The surface our antibody covers is a patch of strands and loops, offering exposed backbone, a few acidic side chains and some hydrophobic ones. It belongs to HypA from Chloroflexota, a nickel metallochaperone involved in hydrogenase maturation.

Here is the target: MLDGNAIAGILYDLFSVEMTLAPVECAACGSISAVGRLLAFVESPGYVIRCPDCQGIIMRLAVTPGEIYLDVRGASYLCIPRKDQA

And here is the starting antibody Fv: VH: QVQLVQSGAEVKKPGASVKVSCRASGYTFTDSMISWVRQAPGQGLEWMGWINIELGKTDYSQKLQGRVTMTTDTSTNTVYMELRTLQSDDTAVYYCARKMIRSLNPELLFGLDVWGQGTTVTVSS VL: DVVMTQSPLSLPVTLGQPASISCRSSQSLEPSVMIAGLNWFQQGPGQSPRRLIYKASNRASGVPDRFSGSGSGTDFTLKISRVEAEDVGVYYCMQDFSRRYTFGGGTKVEIK

Backbone model:
Amino acid sequence: MLDGNAIAGILYDLFSVEMTLAPVECAACGSISAVGRLLAFVESPGYVIRCPDCQGIIMRLAVTPGEIYLDVRGASYLCIPRKDQA
Amino acid sequence: QVQLVQSGAEVKKPGASVKVSCRASGYTFTDSMISWVRQAPGQGLEWMGWINIELGKTDYSQKLQGRVTMTTDTSTNTVYMELRTLQSDDTAVYYCARKMIRSLNPELLFGLDVWGQGTTVTVSS
Amino acid sequence: DVVMTQSPLSLPVTLGQPASISCRSSQSLEPSVMIAGLNWFQQGPGQSPRRLIYKASNRASGVPDRFSGSGSGTDFTLKISRVEAEDVGVYYCMQDFSRRYTFGGGTKVEIK
């Protein structure tokens, strides 16, 4: 079992901002966590990301050579810091 | 226009059960969780548990685990809270309260934004 | 469970004067610096509770700007800059950081 830091690089590739401190709310139980504190389980070809409070699935990631499949239906929201654009 | 309307007052004897209803209107019911909160006379608010409407998933306060059951009927947009084995210290006003789990308005995603009118349950012998 | 402790229990105030209510949690309510899982509610006599503040410092729609919330970590404060007659009632903090919510014990605000 890993924590959400295991997917930090993948999330940076997707969102172009650092995501480990980004808040997320579990859609099953309403618990709020930083992404870096989520529970990460390796499930080839990717990850299943679970709520540390109720263990419900918040996200699934599948990584292939050509695509990343992100399922976030288990999150009420991801609170993503806006990229600074000067 | 968002409303939570609860069933009427109940008088029960010790050992009985009570089932309070909470009917939601004016929003997408399955995008929410409903909490139940009770308040004994002259006392503070006590959270009892929630039900996730879409999933039917529940969680209850440790104190009430085993005595409370929350269910939902999505065809009538109604949540039910059943409290069993009533004692006199279960005399209280029982509220249902909403939390959205999906909304384009972020304010609705936190806390308990809409409350029912309350249902008085009196347990006396 | 997260224990929420409010003070004072009773707060008599003079109309037009400020009021301040404290809430402390047994553990941090901040999964990150962006969100604190702390809410404030107002309950007038004979009424259902009404949400005033969410995320520690955000006023709910329709709440007068004389109400403000602040704090972080384990220590939170609700302030009323100028108390009005309609502000009479009991105020509660509540944490929604964890899946099982808990309320503070309440603070009764009365006009002297």

Every structure and binding outcome here is a prediction, with no measurement behind it. Numbering runs sequentially along each chain. Antibody residues carry the prefix heavy or light, and unprefixed ones are the target's.

We begin with heavy F110->Y, which is predicted to diminish binding. This CDR-H3 phenylalanine rests against the target's Y77. With tyrosine, the model cannot place the antibody reliably, so the added hydroxyl may suit this spot poorly.

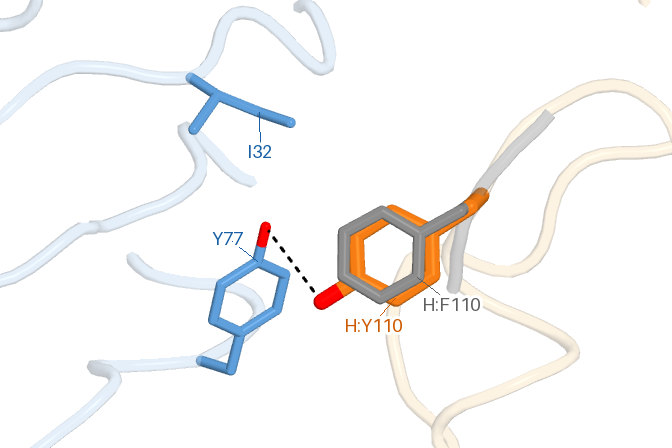
Heavy F110->Y is shown with I32 and Y77, the old side chain in gray, the new in orange and target residues in blue. Only one of the repeated predictions is pictured each time, with dashes for its possible hydrogen bonds; the discussion ignores those that don't recur across predictions.

With light R99->W, computed binding goes down sharply. The CDR-L3 arginine touches C29 and holds D53 through a salt bridge and backbone hydrogen bonds. Tryptophan yields no dependable complex, plausibly because it replaces that charge with bulk.

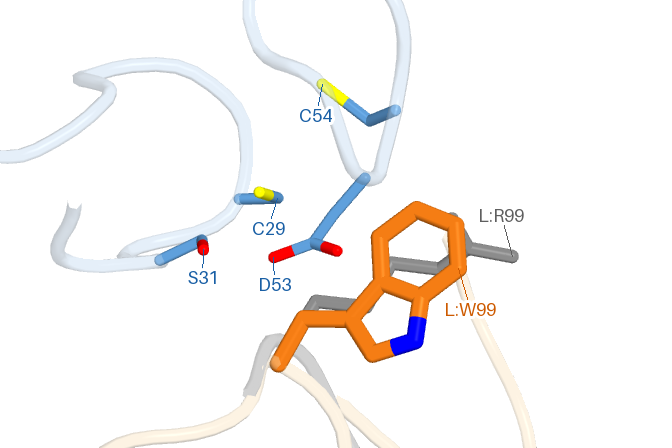
Light R99->W is shown with C29, S31, D53 and C54.

Heavy L55->I, in CDR-H2, is predicted to be tolerated, with no real change. Both isomers lie against A28, apparently doing the same job. We stay with the starting design.

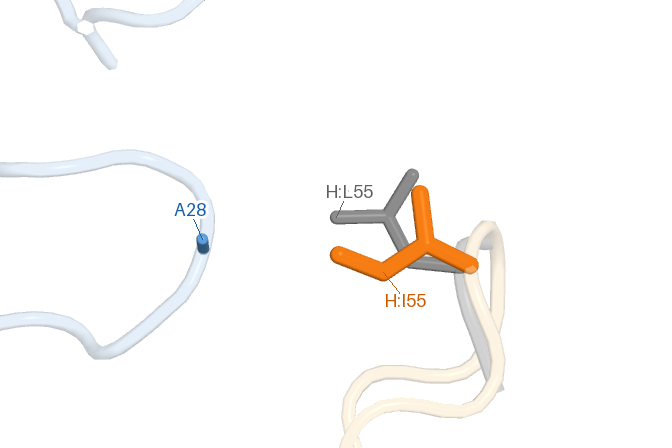
Heavy L55->I is shown beside A28.

Next comes heavy L55->Y + light F97->M, and the pair is predicted to boost binding. The tyrosine covers A27 as well as A28, while the CDR-L3 methionine preserves a backbone hydrogen bond with I32. Elsewhere, heavy I101 reaches A27, heavy R102 bonds to the R73 backbone, and light S32 meets P23. A broad ring may suit these small alanines, but we cannot credit either mutation alone. Both are carried forward.

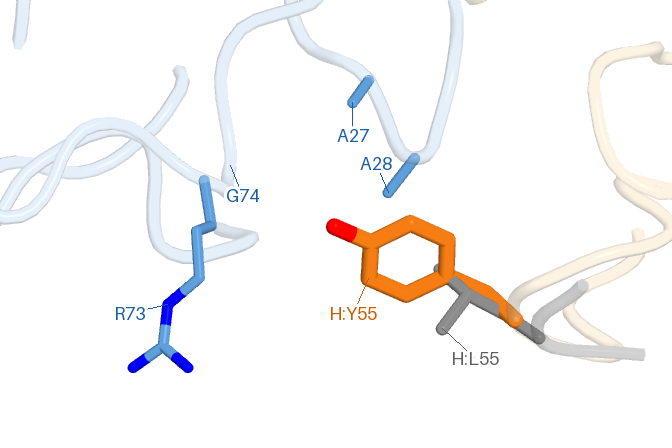
Heavy L55->Y appears with A27, A28, R73 and G74.

Heavy K99->F makes the antibody far less likely to bind, by the model. The CDR-H3 lysine forms a salt bridge with E25, which phenylalanine cannot supply, and no convincing complex emerges.

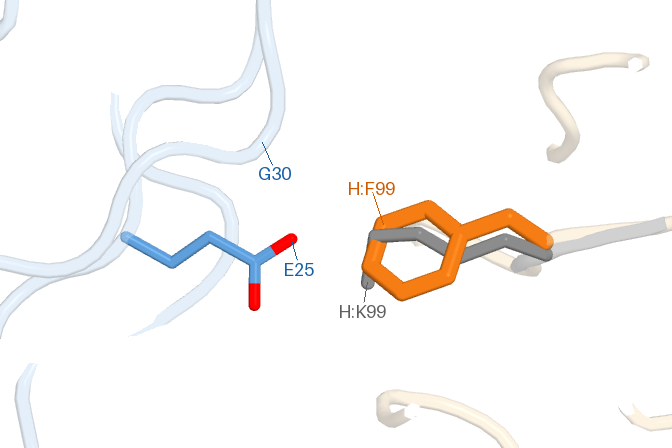
Heavy K99->F is overlaid on the earlier pose, with E25 and G30.

Heavy M33->G leaves computed binding about level. This CDR-H1 position gives up its contact with C29, but heavy K57 shifts from C54 to C29. Light R99 gains a salt bridge with E25 while losing some of its hold on C29 and D53. The changes may cancel out, and we keep methionine.

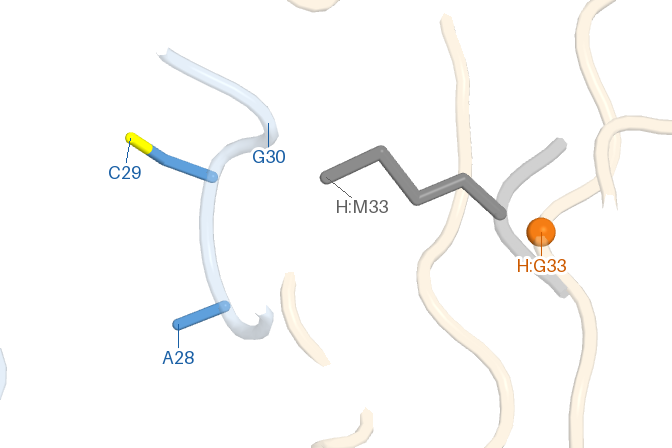
Heavy M33->G appears with A28, C29 and G30.

Heavy F110->Y returns, now on the best design so far, and is again predicted to be damaging. Tyrosine retains the packing against I32 and Y77 and even hydrogen-bonds to Y77. Yet the contacts recently gained by heavy I101, heavy R102 and light S32 disappear, suggesting that one new bond can cost more elsewhere.

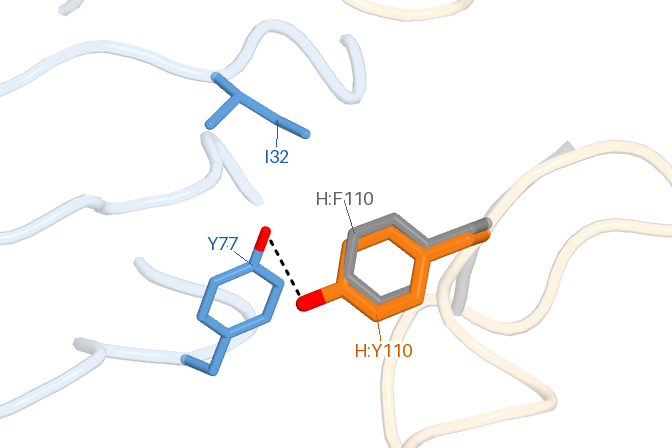
Heavy F110->Y is drawn with I32 and Y77.

For heavy N52->V + light D96->I, computed binding goes down steeply. The CDR-H2 asparagine hydrogen-bonds to the backbone of A27 and A28, whereas the CDR-L3 aspartate only grazes G30 and I32. The variant finds no reliable placement. Valine's side chain cannot make those bonds, though this step does not separate the two mutations.

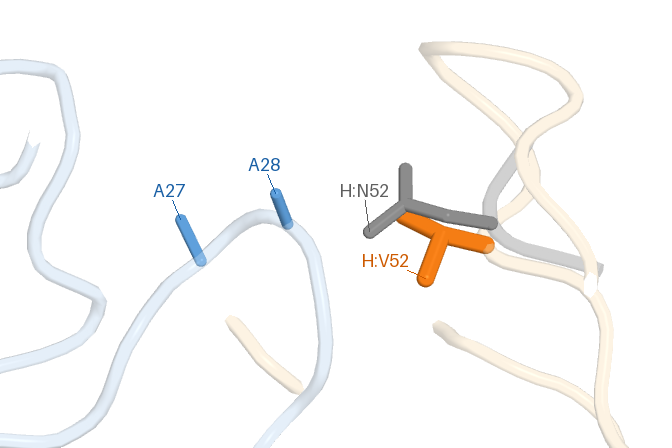
Heavy N52->V is drawn with A27 and A28.

Light S32->I, in CDR-L1, is predicted to diminish binding. Isoleucine still touches P23 and adds I32, but forfeits serine's hydrogen bond to the L21 backbone. The backbone bond between light M97 and I32 also goes. Extra hydrophobic contact seems a poor exchange for these bonds.

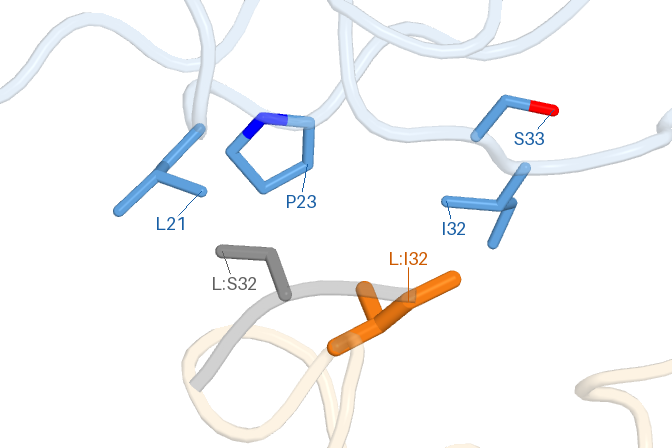
Light S32->I is shown with target residues L21, P23, I32 and S33.

After light S32->L + light R99->L, the antibody is less likely to bind, by the model. Light L32 spreads across the target's P23, I32, S33 and A34 without bonding to L21. Light L99 touches G30, abandoning C29 and D53. Either loss of polar contacts could be responsible.

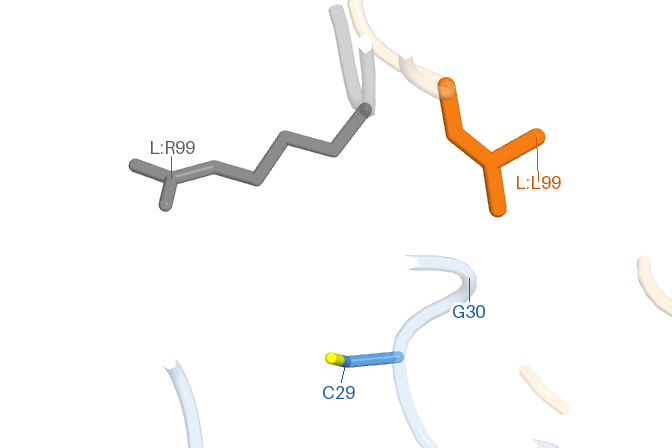
Light R99->L appears with C29 and G30, the old binder overlaid on the new pose.

Now take light L29->G, which is predicted to be advantageous. Neither leucine nor glycine makes steady contact with the target, but their CDR-L1 neighbours change partners. Light E30 gains A34 and a salt bridge with R37, and light V33 meets I32, while light P31 leaves I32 and light M34 leaves P23. Glycine may let the loop settle differently. This becomes the best design so far.

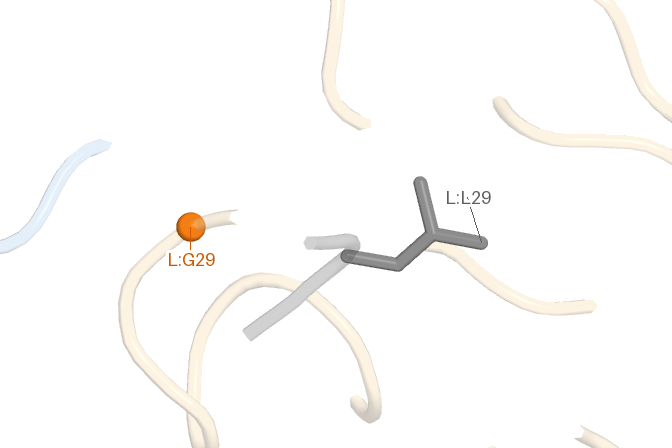
Light L29->G is shown with the old binder overlaid on the new pose and no target residue near enough to draw.

Heavy K99->E + heavy R102->W is predicted to be severely damaging. These CDR-H3 residues supply the salt bridge to E25 and the hydrogen bond to the R73 backbone, and the variant has no trustworthy bound structure. Glutamate probably repels E25, although the tryptophan may contribute too.

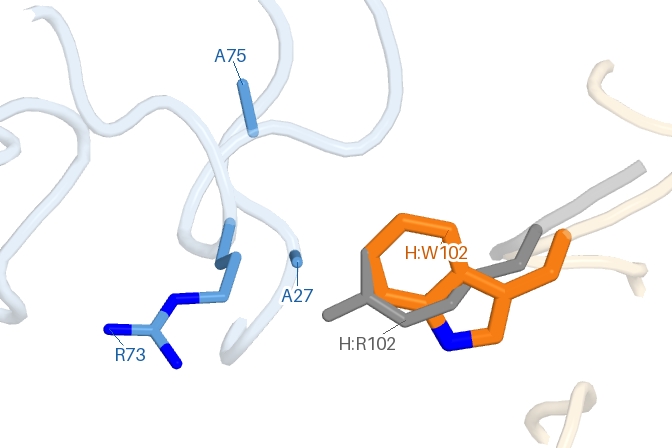
Heavy R102->W is overlaid on the earlier pose, with A27, R73 and A75.

Computed binding hardly moves with light E30->D. The shorter acid keeps both the A34 contact and the R37 salt bridge, so either length appears to serve. Glutamate stays.

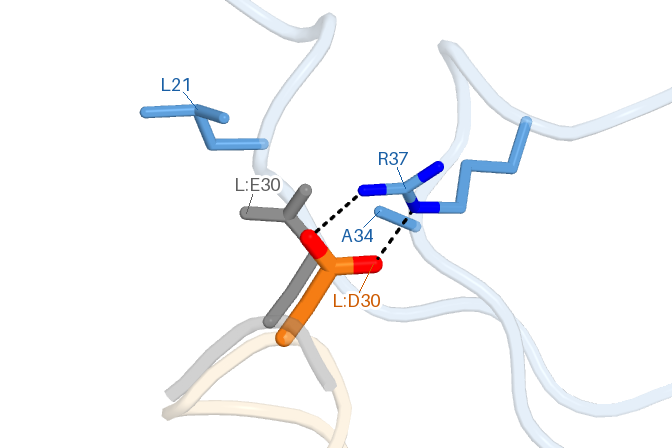
Light E30->D appears with L21, A34 and R37.

Heavy N52->D is predicted to diminish binding greatly. Asparagine bonds to the backbone of A27 and A28, and with aspartate the model settles on no clear complex. Their shapes are similar, so the likely cause is the lost hydrogen-bond donor or the new charge.

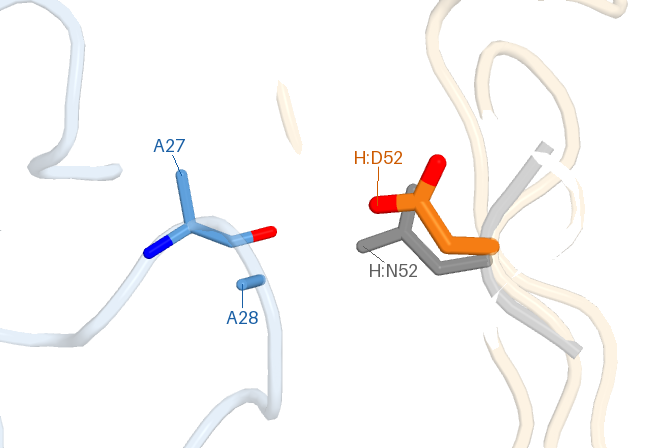
Heavy N52->D is overlaid on the earlier pose, with A27 and A28.

At the same position, heavy N52->L also sends computed binding far down, again without a credible complex. Leucine is neutral, so charge cannot explain both results. What leucine, aspartate and valine all lack is the amide that can donate hydrogen bonds to that backbone.

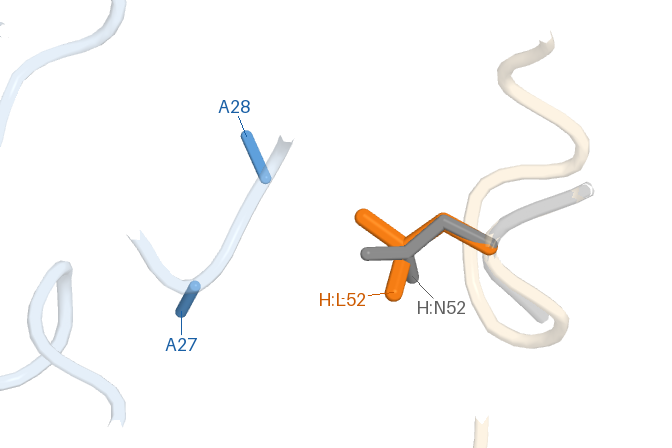
Heavy N52->L is laid onto the earlier pose, beside A27 and A28.

With heavy K57->E, the antibody is much less likely to bind, by the model. Both side chains merely brush A28 and C54 from CDR-H2, and glutamate also skims C29, so the direct contacts explain little. However, light R99 loses part of its grip on D53, and light M97 loses a backbone bond to S31. Perhaps negative charge is unwelcome near D53.

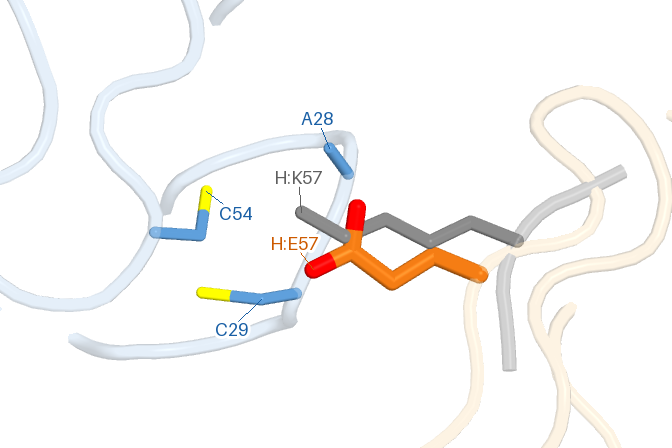
Heavy K57->E is drawn with A28, C29 and C54.

Light D96->N is predicted to boost binding, and we keep it. Either residue only skims G30 and I32, and light M97 actually loses its packing against I32, so the contacts do not explain the gain. Removing a negative charge may help.

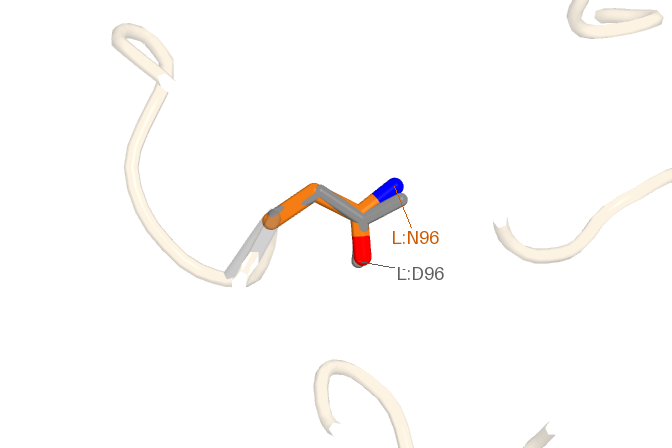
Light D96->N is shown with no target residue near enough to draw.

The best design overall therefore carries heavy L55->Y + light L29->G + light D96->N + light F97->M. By the model, it is far more likely to bind than the starting antibody, and its interface is predicted with confidence.

Here is its sequence: VH: QVQLVQSGAEVKKPGASVKVSCRASGYTFTDSMISWVRQAPGQGLEWMGWINIEYGKTDYSQKLQGRVTMTTDTSTNTVYMELRTLQSDDTAVYYCARKMIRSLNPELLFGLDVWGQGTTVTVSS VL: DVVMTQSPLSLPVTLGQPASISCRSSQSGEPSVMIAGLNWFQQGPGQSPRRLIYKASNRASGVPDRFSGSGSGTDFTLKISRVEAEDVGVYYCMQNMSRRYTFGGGTKVEIK

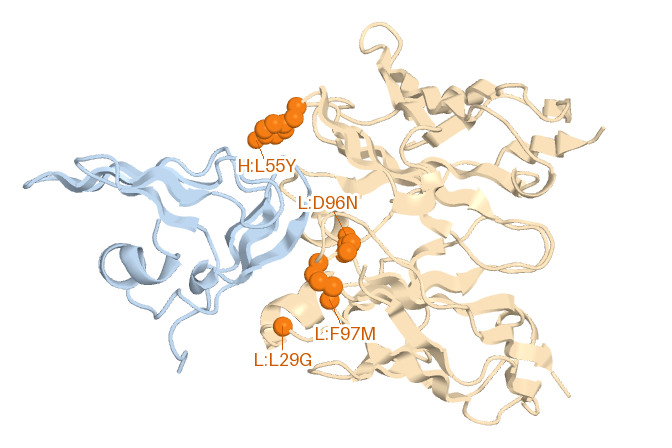
The whole final complex has the target in pale blue, the binder in pale orange and side chains that differ from the start as orange spheres.

So what does this target want? The predictions favor matched charges: lysine at heavy 99 for E25, arginine at light 99 for D53, and an acid of either length at light 30 for R37. They also favor small polar side chains that bond to exposed backbone, above all heavy N52 at A27 and A28, and also light S32 at L21.

Around these anchors, the favored design lays heavy Y55 over the two alanines, heavy W50 against C29, and heavy L109 and heavy F110 against Y77. Heavy I101 and light M97 bond through their own backbones, and heavy R102 reaches the backbone of R73. Just off the contact surface, the predictions prefer glycine at light 29 and a neutral amide at light 96.

They argue against replacing the polar anchors with hydrophobic residues, placing acids at heavy 52, heavy 57 or probably heavy 99, and adding a hydroxyl to heavy F110.